Designing a minibinder against a naphthoyl-CoA hydrolase

A tyrosine on a helix, with phenylalanines for neighbours, marked the site chosen on 1,4-dihydroxy-2-naphthoyl-CoA hydrolase from Burkholderiales. Against it stood a minibinder of 64 residues. Every structure and binding outcome we will go through was computed, and none was measured.

The target sequence was: MEESSFFEVEKLIRFQHCDPAGIVFYPQYFVLFHELIEDWFGKGLGVDYGSFISSQRLGIPTVHLECNFAAPSKIGDVLTFRLAVRKLGSTSIALSLSACDKDQVRVHVNQTVVLLSLESRQPQPISADLRSRMSSFLVAEQTA

The starting binder was: SNYDLNRVPIKLKYKGLVVEFSVPMEEYGAAMNRKESERAIESLLKNGKINKAEFEMLKKAFLQ

This is the structural model for those sequences.
Amino acid sequence: MEESSFFEVEKLIRFQHCDPAGIVFYPQYFVLFHELIEDWFGKGLGVDYGSFISSQRLGIPTVHLECNFAAPSKIGDVLTFRLAVRKLGSTSIALSLSACDKDQVRVHVNQTVVLLSLESRQPQPISADLRSRMSSFLVAEQTA
Amino acid sequence: SNYDLNRVPIKLKYKGLVVEFSVPMEEYGAAMNRKESERAIESLLKNGKINKAEFEMLKKAFLQ
């Protein structure tokens, strides 16, 4: 119904993501989560990420990353990668990202990105159109 | 609007243990992240913040 606003894709854990024992090597989660963000732009926001970078000359560099590793994942796992928006600031987007096997959270990330002009290297206000699109994924954000 | 755009502060949490470090934005990636987390984990042991069992646990989890 109208209860949750998140973006999901399923991803296969592959050999390239793992150490020799077949367990995910932790920095590979950050690659997988960045892919989730790019897919969110395209499929969730309707914003082609390549054009966002190349034509609009905008970026979303990470400015904070907090990652909780609840359980290991292994080669061959098919995990649900989930994204929700925790907060929309003037220039910043706070995200909640997770990789789950059904109801079991394997990894959860709080990640903050800033909308940045690649030409001026300055933070940019989130446009009304982009903010409206991102708001569809905003979970209980609290307020004054 | 007041974030440091030159570094990525990172906090890794595992079984109640916390490893904190930062990585230069332009060098952010698997190799640098592993290198800086290794330094942070070693520092926790050296400074008495974790014991040897916890150190081995973090190495197994993060330093493959």

The binder's first strand paired with a target strand, Pro9, Lys11 and Lys13 making backbone hydrogen bonds along the target's Leu65, Cys67 and Phe69. That tyrosine was the target's Tyr26, and the binder's Leu12 and Phe62 each rested against both it and Phe69.

The first design carried L5Q and S37G, which in the model appeared to leave the binder worse at binding the target. In a binder loop, Leu5 had leaned on the target's Pro123, and in the first helix, Ser37 had hydrogen-bonded to the target's Tyr26. Neither replacement kept a steady contact, and the binder shifted. Losing either the hydrophobic side chain or the hydroxyl could have been responsible.

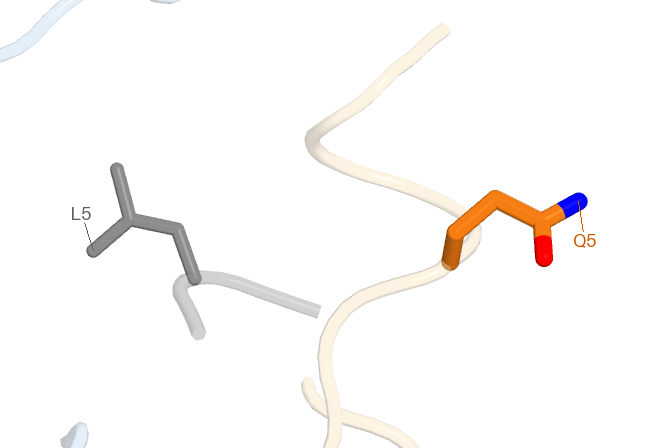
L5Q, with the old binder laid onto the new pose, the old side chain gray and the new one orange; target residues, blue in close-ups, were too distant to draw here. Each close-up shows one of several predicted models, with close polar atoms joined by dashes; some don't hold up in repeat predictions, and the text doesn't count them.

With L12Y and N33Q in place, predicted binding stayed about level. On the binder's strand, Tyr12 kept leucine's contacts with the target's Tyr26, Cys67 and Phe69 and also reached Phe30. In the first helix, Gln33 lost the backbone hydrogen bond to the target's Tyr26 and only grazed Phe30. A gain may have offset a loss, and the starting binder remained the best design so far.

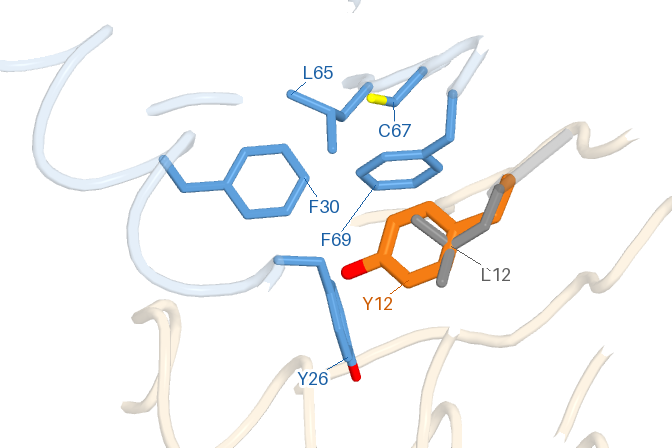
L12Y among the target's Tyr26, Phe30, Leu65, Cys67 and Phe69.

Grafting P9S and M25R onto the starting binder improved its predicted grip. Proline has no backbone NH to donate, which can leave a gap in strand pairing. Ser9 kept the backbone bond to the target's Leu65, added one to Val63 and hydrogen-bonded with His64. Arg25, in a binder loop, lay against the target's Pro61 as methionine had. Fuller pairing seemed the likelier explanation, though this design did not separate the mutations. Both were carried forward.

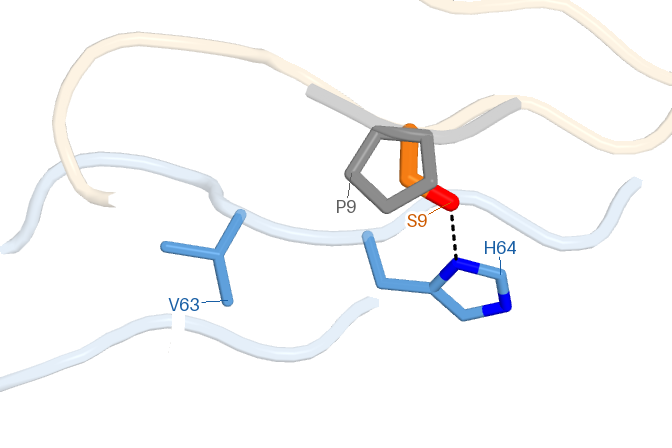
P9S beside the target's Val63 and His64.

In the model, Y3L and Y28V appeared to weaken binding. Both mutations shrank tyrosines in binder loops. Tyr3 had spanned the target's Val63, Thr112 and Val114, whereas leucine reached only Val63. Tyr28 had touched the target's Phe30 and Leu65, and valine kept only Phe30. The smaller side chains probably covered too little hydrophobic surface, at one position or both.

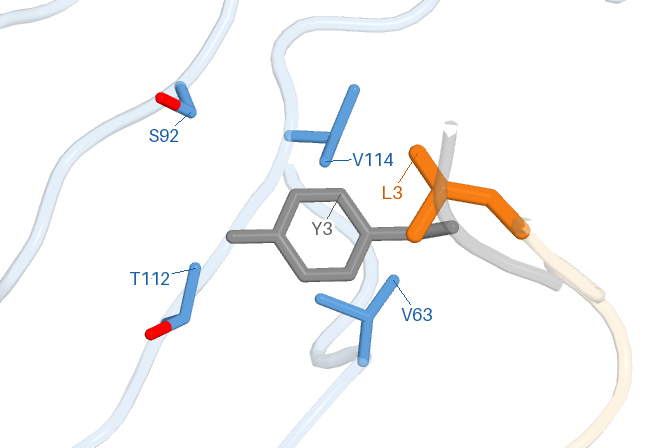
Y3L with the target's Val63, Ser92, Thr112 and Val114.

With K11L and R25M, computed binding held roughly steady, and neither was kept. The binder's Leu11 made the same backbone bonds as lysine, to the target's Leu65 and Cys67, and still lay against Glu66. Methionine, restored at binder position 25, still met the target's Pro61. Since giving up the arginine had no evident cost, the earlier gain probably came from Ser9.

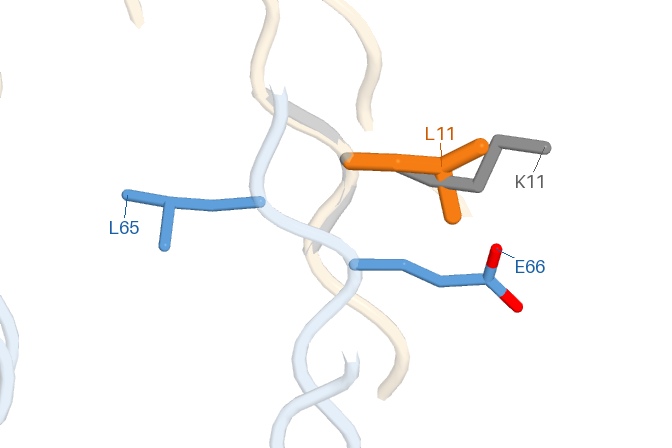
K11L beside the target's Leu65 and Glu66.

Adding K11N alone to the best design so far left its modelled grip essentially unchanged. Asparagine preserved the strand pairing and the contact with the target's Glu66. Charged, hydrophobic and neutral polar side chains had now all served here, suggesting that this position worked mainly through its backbone. Lysine stayed.

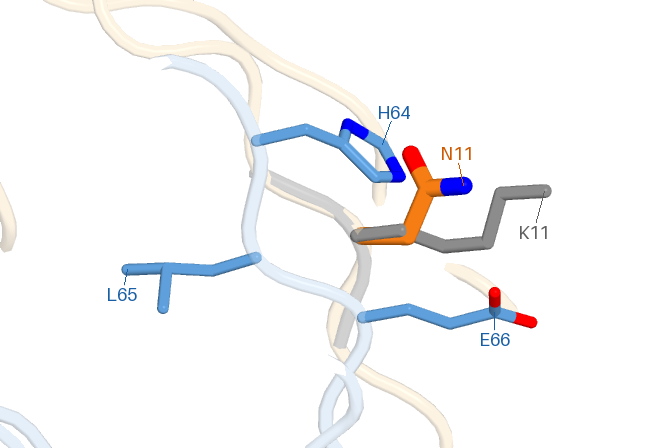
K11N beside the target's His64, Leu65 and Glu66.

The single mutation F62A appeared to leave the modelled binder far worse at binding. From the binder's second helix, Phe62 had pressed against the target's Tyr26 and Phe69, while alanine touched only Tyr26. The binder shifted, and its Ile10 and Leu12 lost contact with the target's Leu65 and Cys67, respectively. The ring therefore seemed both to fill an aromatic cluster and to keep the strand seated.

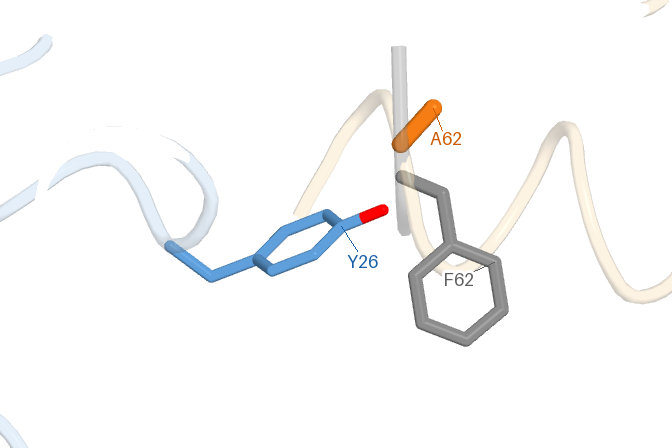
F62A near the target's Tyr26, with the old binder laid onto the new pose.

With N33R and F62R in place, predicted binding fell sharply. The binder's Arg33 lost the backbone bond to the target's Tyr26 and merely brushed Pro27. Arg62 left the target's Tyr26 and Phe69 for Phe25, and again the binder moved and lost packing along its strand. A flexible, charged side chain was probably a poor substitute for the ring, though Arg33 may have shared the blame.

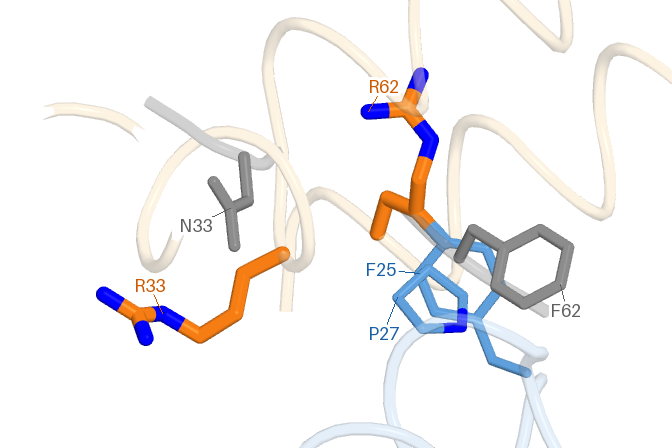
F62R and N33R with the target's Phe25 and Pro27, the old binder laid onto the new pose.

Grafting K13E and S37N onto the best design so far loosened its predicted grip. On the binder's strand, Lys13 had formed a salt bridge with the target's Glu66. Glutamate kept the backbone pairing but lost that bridge, and packing thinned elsewhere along the strand. The binder's Asn37 still hydrogen-bonded to the target's Tyr26. Repulsion between the glutamates was a plausible cause, although the helix mutation could not be excluded.

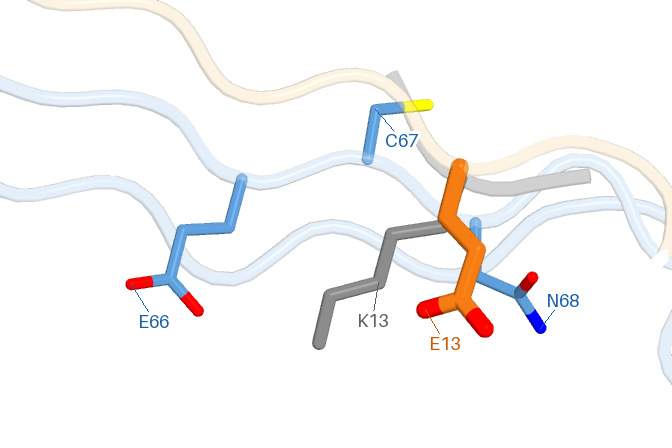
K13E beside the target's Glu66, Cys67 and Asn68.

In the model, L12F and Q64H appeared to make a poorer binder. Like tyrosine before it, Phe12 kept leucine's contacts and added the target's Phe30. At the binder's tail, His64 settled against the target's Phe25, where glutamine had only skimmed Phe25 and Asp19. Meanwhile the binder's Asn33 lost its bond to Tyr26, and its Ile10 came away from Leu65. A ring at position 12 had been tolerated earlier, so bulk alone was not a clear explanation.

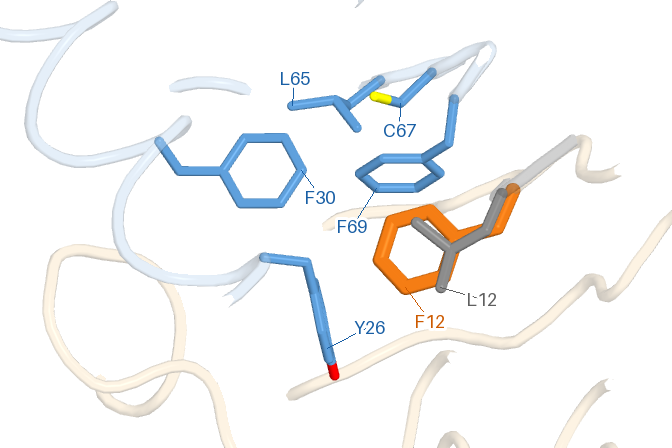
L12F among the target's Tyr26, Phe30, Leu65, Cys67 and Phe69.

With R7F, predicted binding stayed about where it was. Near the start of the binder's strand, arginine and phenylalanine alike made only glancing contact with the target's Thr62 and Val63. A hydrophobic ring presumably had little to bury itself against there, and arginine was retained.

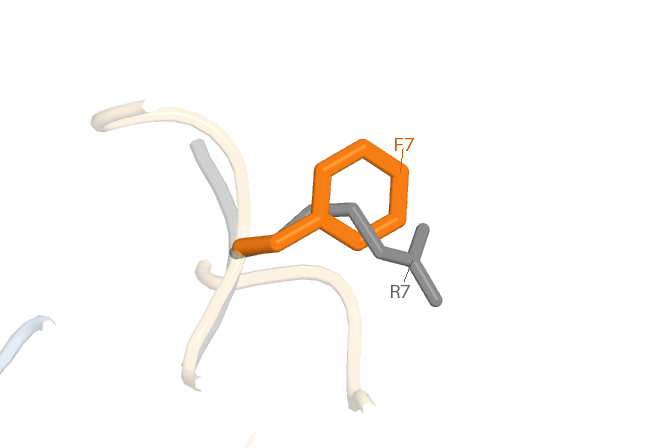
R7F, with no target residue near enough to be drawn.

Putting L12H and F62S into the best design so far greatly loosened its computed grip. These mutations made polar residues of the binder's leucine and phenylalanine that had shared the target's Tyr26 and Phe69. The binder could no longer be placed reliably, so there were no new contacts to interpret. Most likely the hydrophobic centre of the interface had been lost, but each mutation's share was unknown.

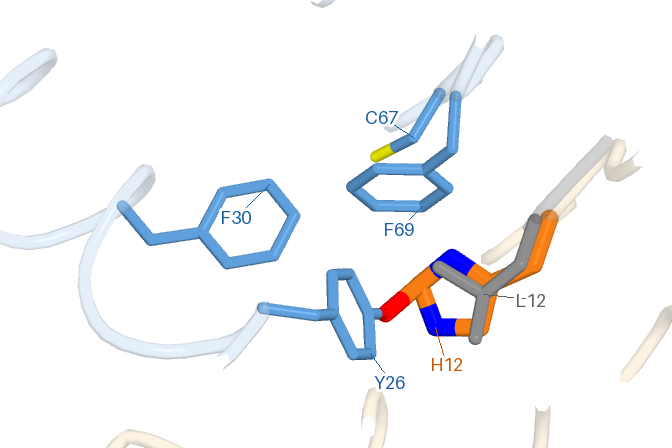
L12H with the target's Tyr26, Phe30, Cys67 and Phe69.

In the model, V8I and M32K appeared to leave the binder better at binding the target. On the binder's strand, Ile8 touched the target's Thr62 and Leu65, just as valine had. Position 32, in the first helix, had no lasting target contact before or after. The contacts thus did not explain the gain. Isoleucine may have fitted more snugly, or lysine may have suited an exposed position. Both were carried forward.

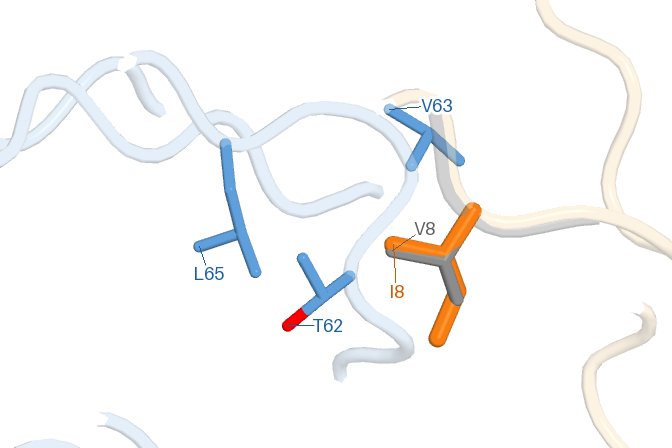
V8I beside the target's Thr62, Val63 and Leu65.

With S9N and F62R in place, predicted binding dropped steeply. The binder's Asn9 kept the backbone pairing with the target's Val63 and Leu65 but lost serine's hydrogen bonds to His64. Arg62 abandoned the target's Tyr26 and Phe69, reaching Ile23 and forming a salt bridge with Asp19. Given the other replacements of Phe62, the missing ring was the likelier cause, and the new salt bridge did not rescue the design.

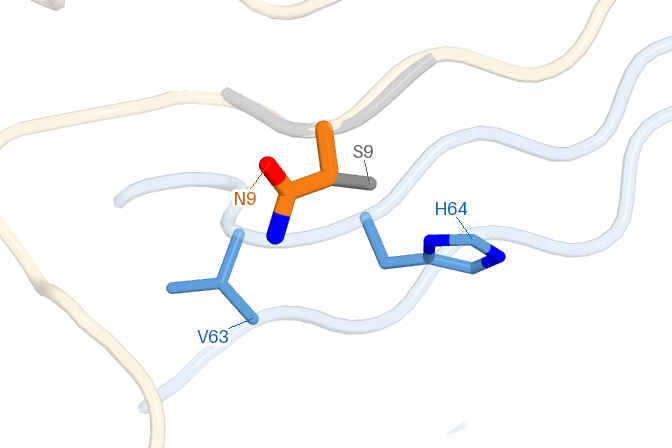
S9N beside the target's Val63 and His64.

Grafting on S9Y and K13Y left the modelled grip much the same, and neither was kept. Both binder tyrosines preserved the strand pairing. Tyr9 lay against the target's His64 in place of hydrogen-bonding to it, while Tyr13 gave up the salt bridge to the target's Glu66 and rested on Cys67 and Asn68. Those polar interactions therefore seemed replaceable, at least when aromatic packing was on offer.

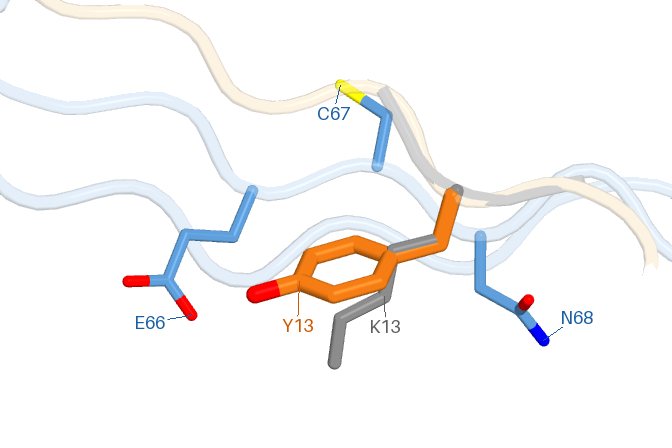
K13Y beside the target's Glu66, Cys67 and Asn68.

In the model, N33L on its own appeared to strengthen binding, and it was kept. From the binder's first helix, Leu33 retained the backbone bond to the target's Tyr26 and the contact with Pro27, and it added Phe30. The binder's Tyr28 let go of Phe30, while its Gln64 gained a hydrogen bond to the backbone of the target's Val24. Leucine probably suited this nonpolar patch, which glutamine and arginine had only grazed.

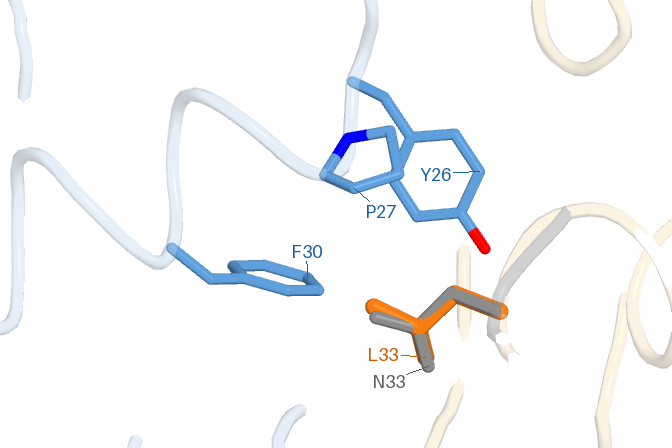
N33L with the target's Tyr26, Pro27 and Phe30.

That design was the best overall. It carried V8I, P9S, M25R, M32K and N33L, its interface was modelled with confidence, and it was predicted to bind far better than the starting binder.

Its sequence was: SNYDLNRISIKLKYKGLVVEFSVPREEYGAAKLRKESERAIESLLKNGKINKAEFEMLKKAFLQ

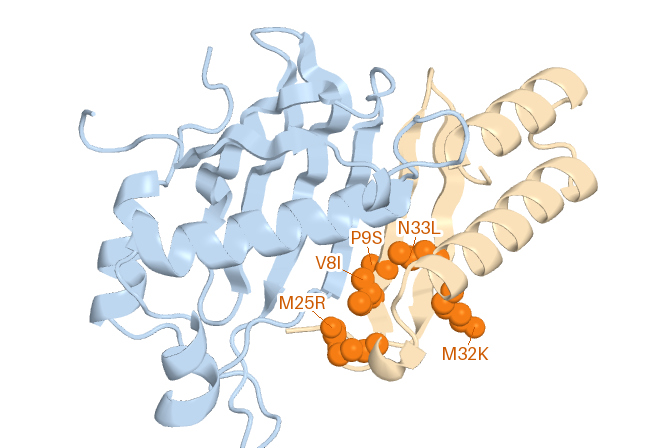
The whole final complex, with the target pale blue, the binder pale orange and the side chains that differ from the start as orange spheres.

So what did this target want? Most clearly, the predictions favored hydrophobic cover for its Tyr26 and Phe69, supplied by the binder's Phe62 and Leu12. Every design that replaced Phe62 fared far worse, and those with a larger residue at position 12 brought no gain. Nearby, they favored leucine at binder position 33, against the target's Pro27 and Phe30.

They also favored a binder strand paired all the way from the target's Val63 to Phe69, with a backbone NH available at binder position 9 and a branched hydrophobic residue at 8. Binder positions 7, 11 and 25 tolerated the alternatives tried. On the weaker evidence of paired mutations, the predictions favored keeping the binder's tyrosines at 3 and 28, its leucine at 5 and its serine at 37. They argued against an acidic residue at binder position 13, beside the target's Glu66, and above all against a small or charged one in place of Phe62.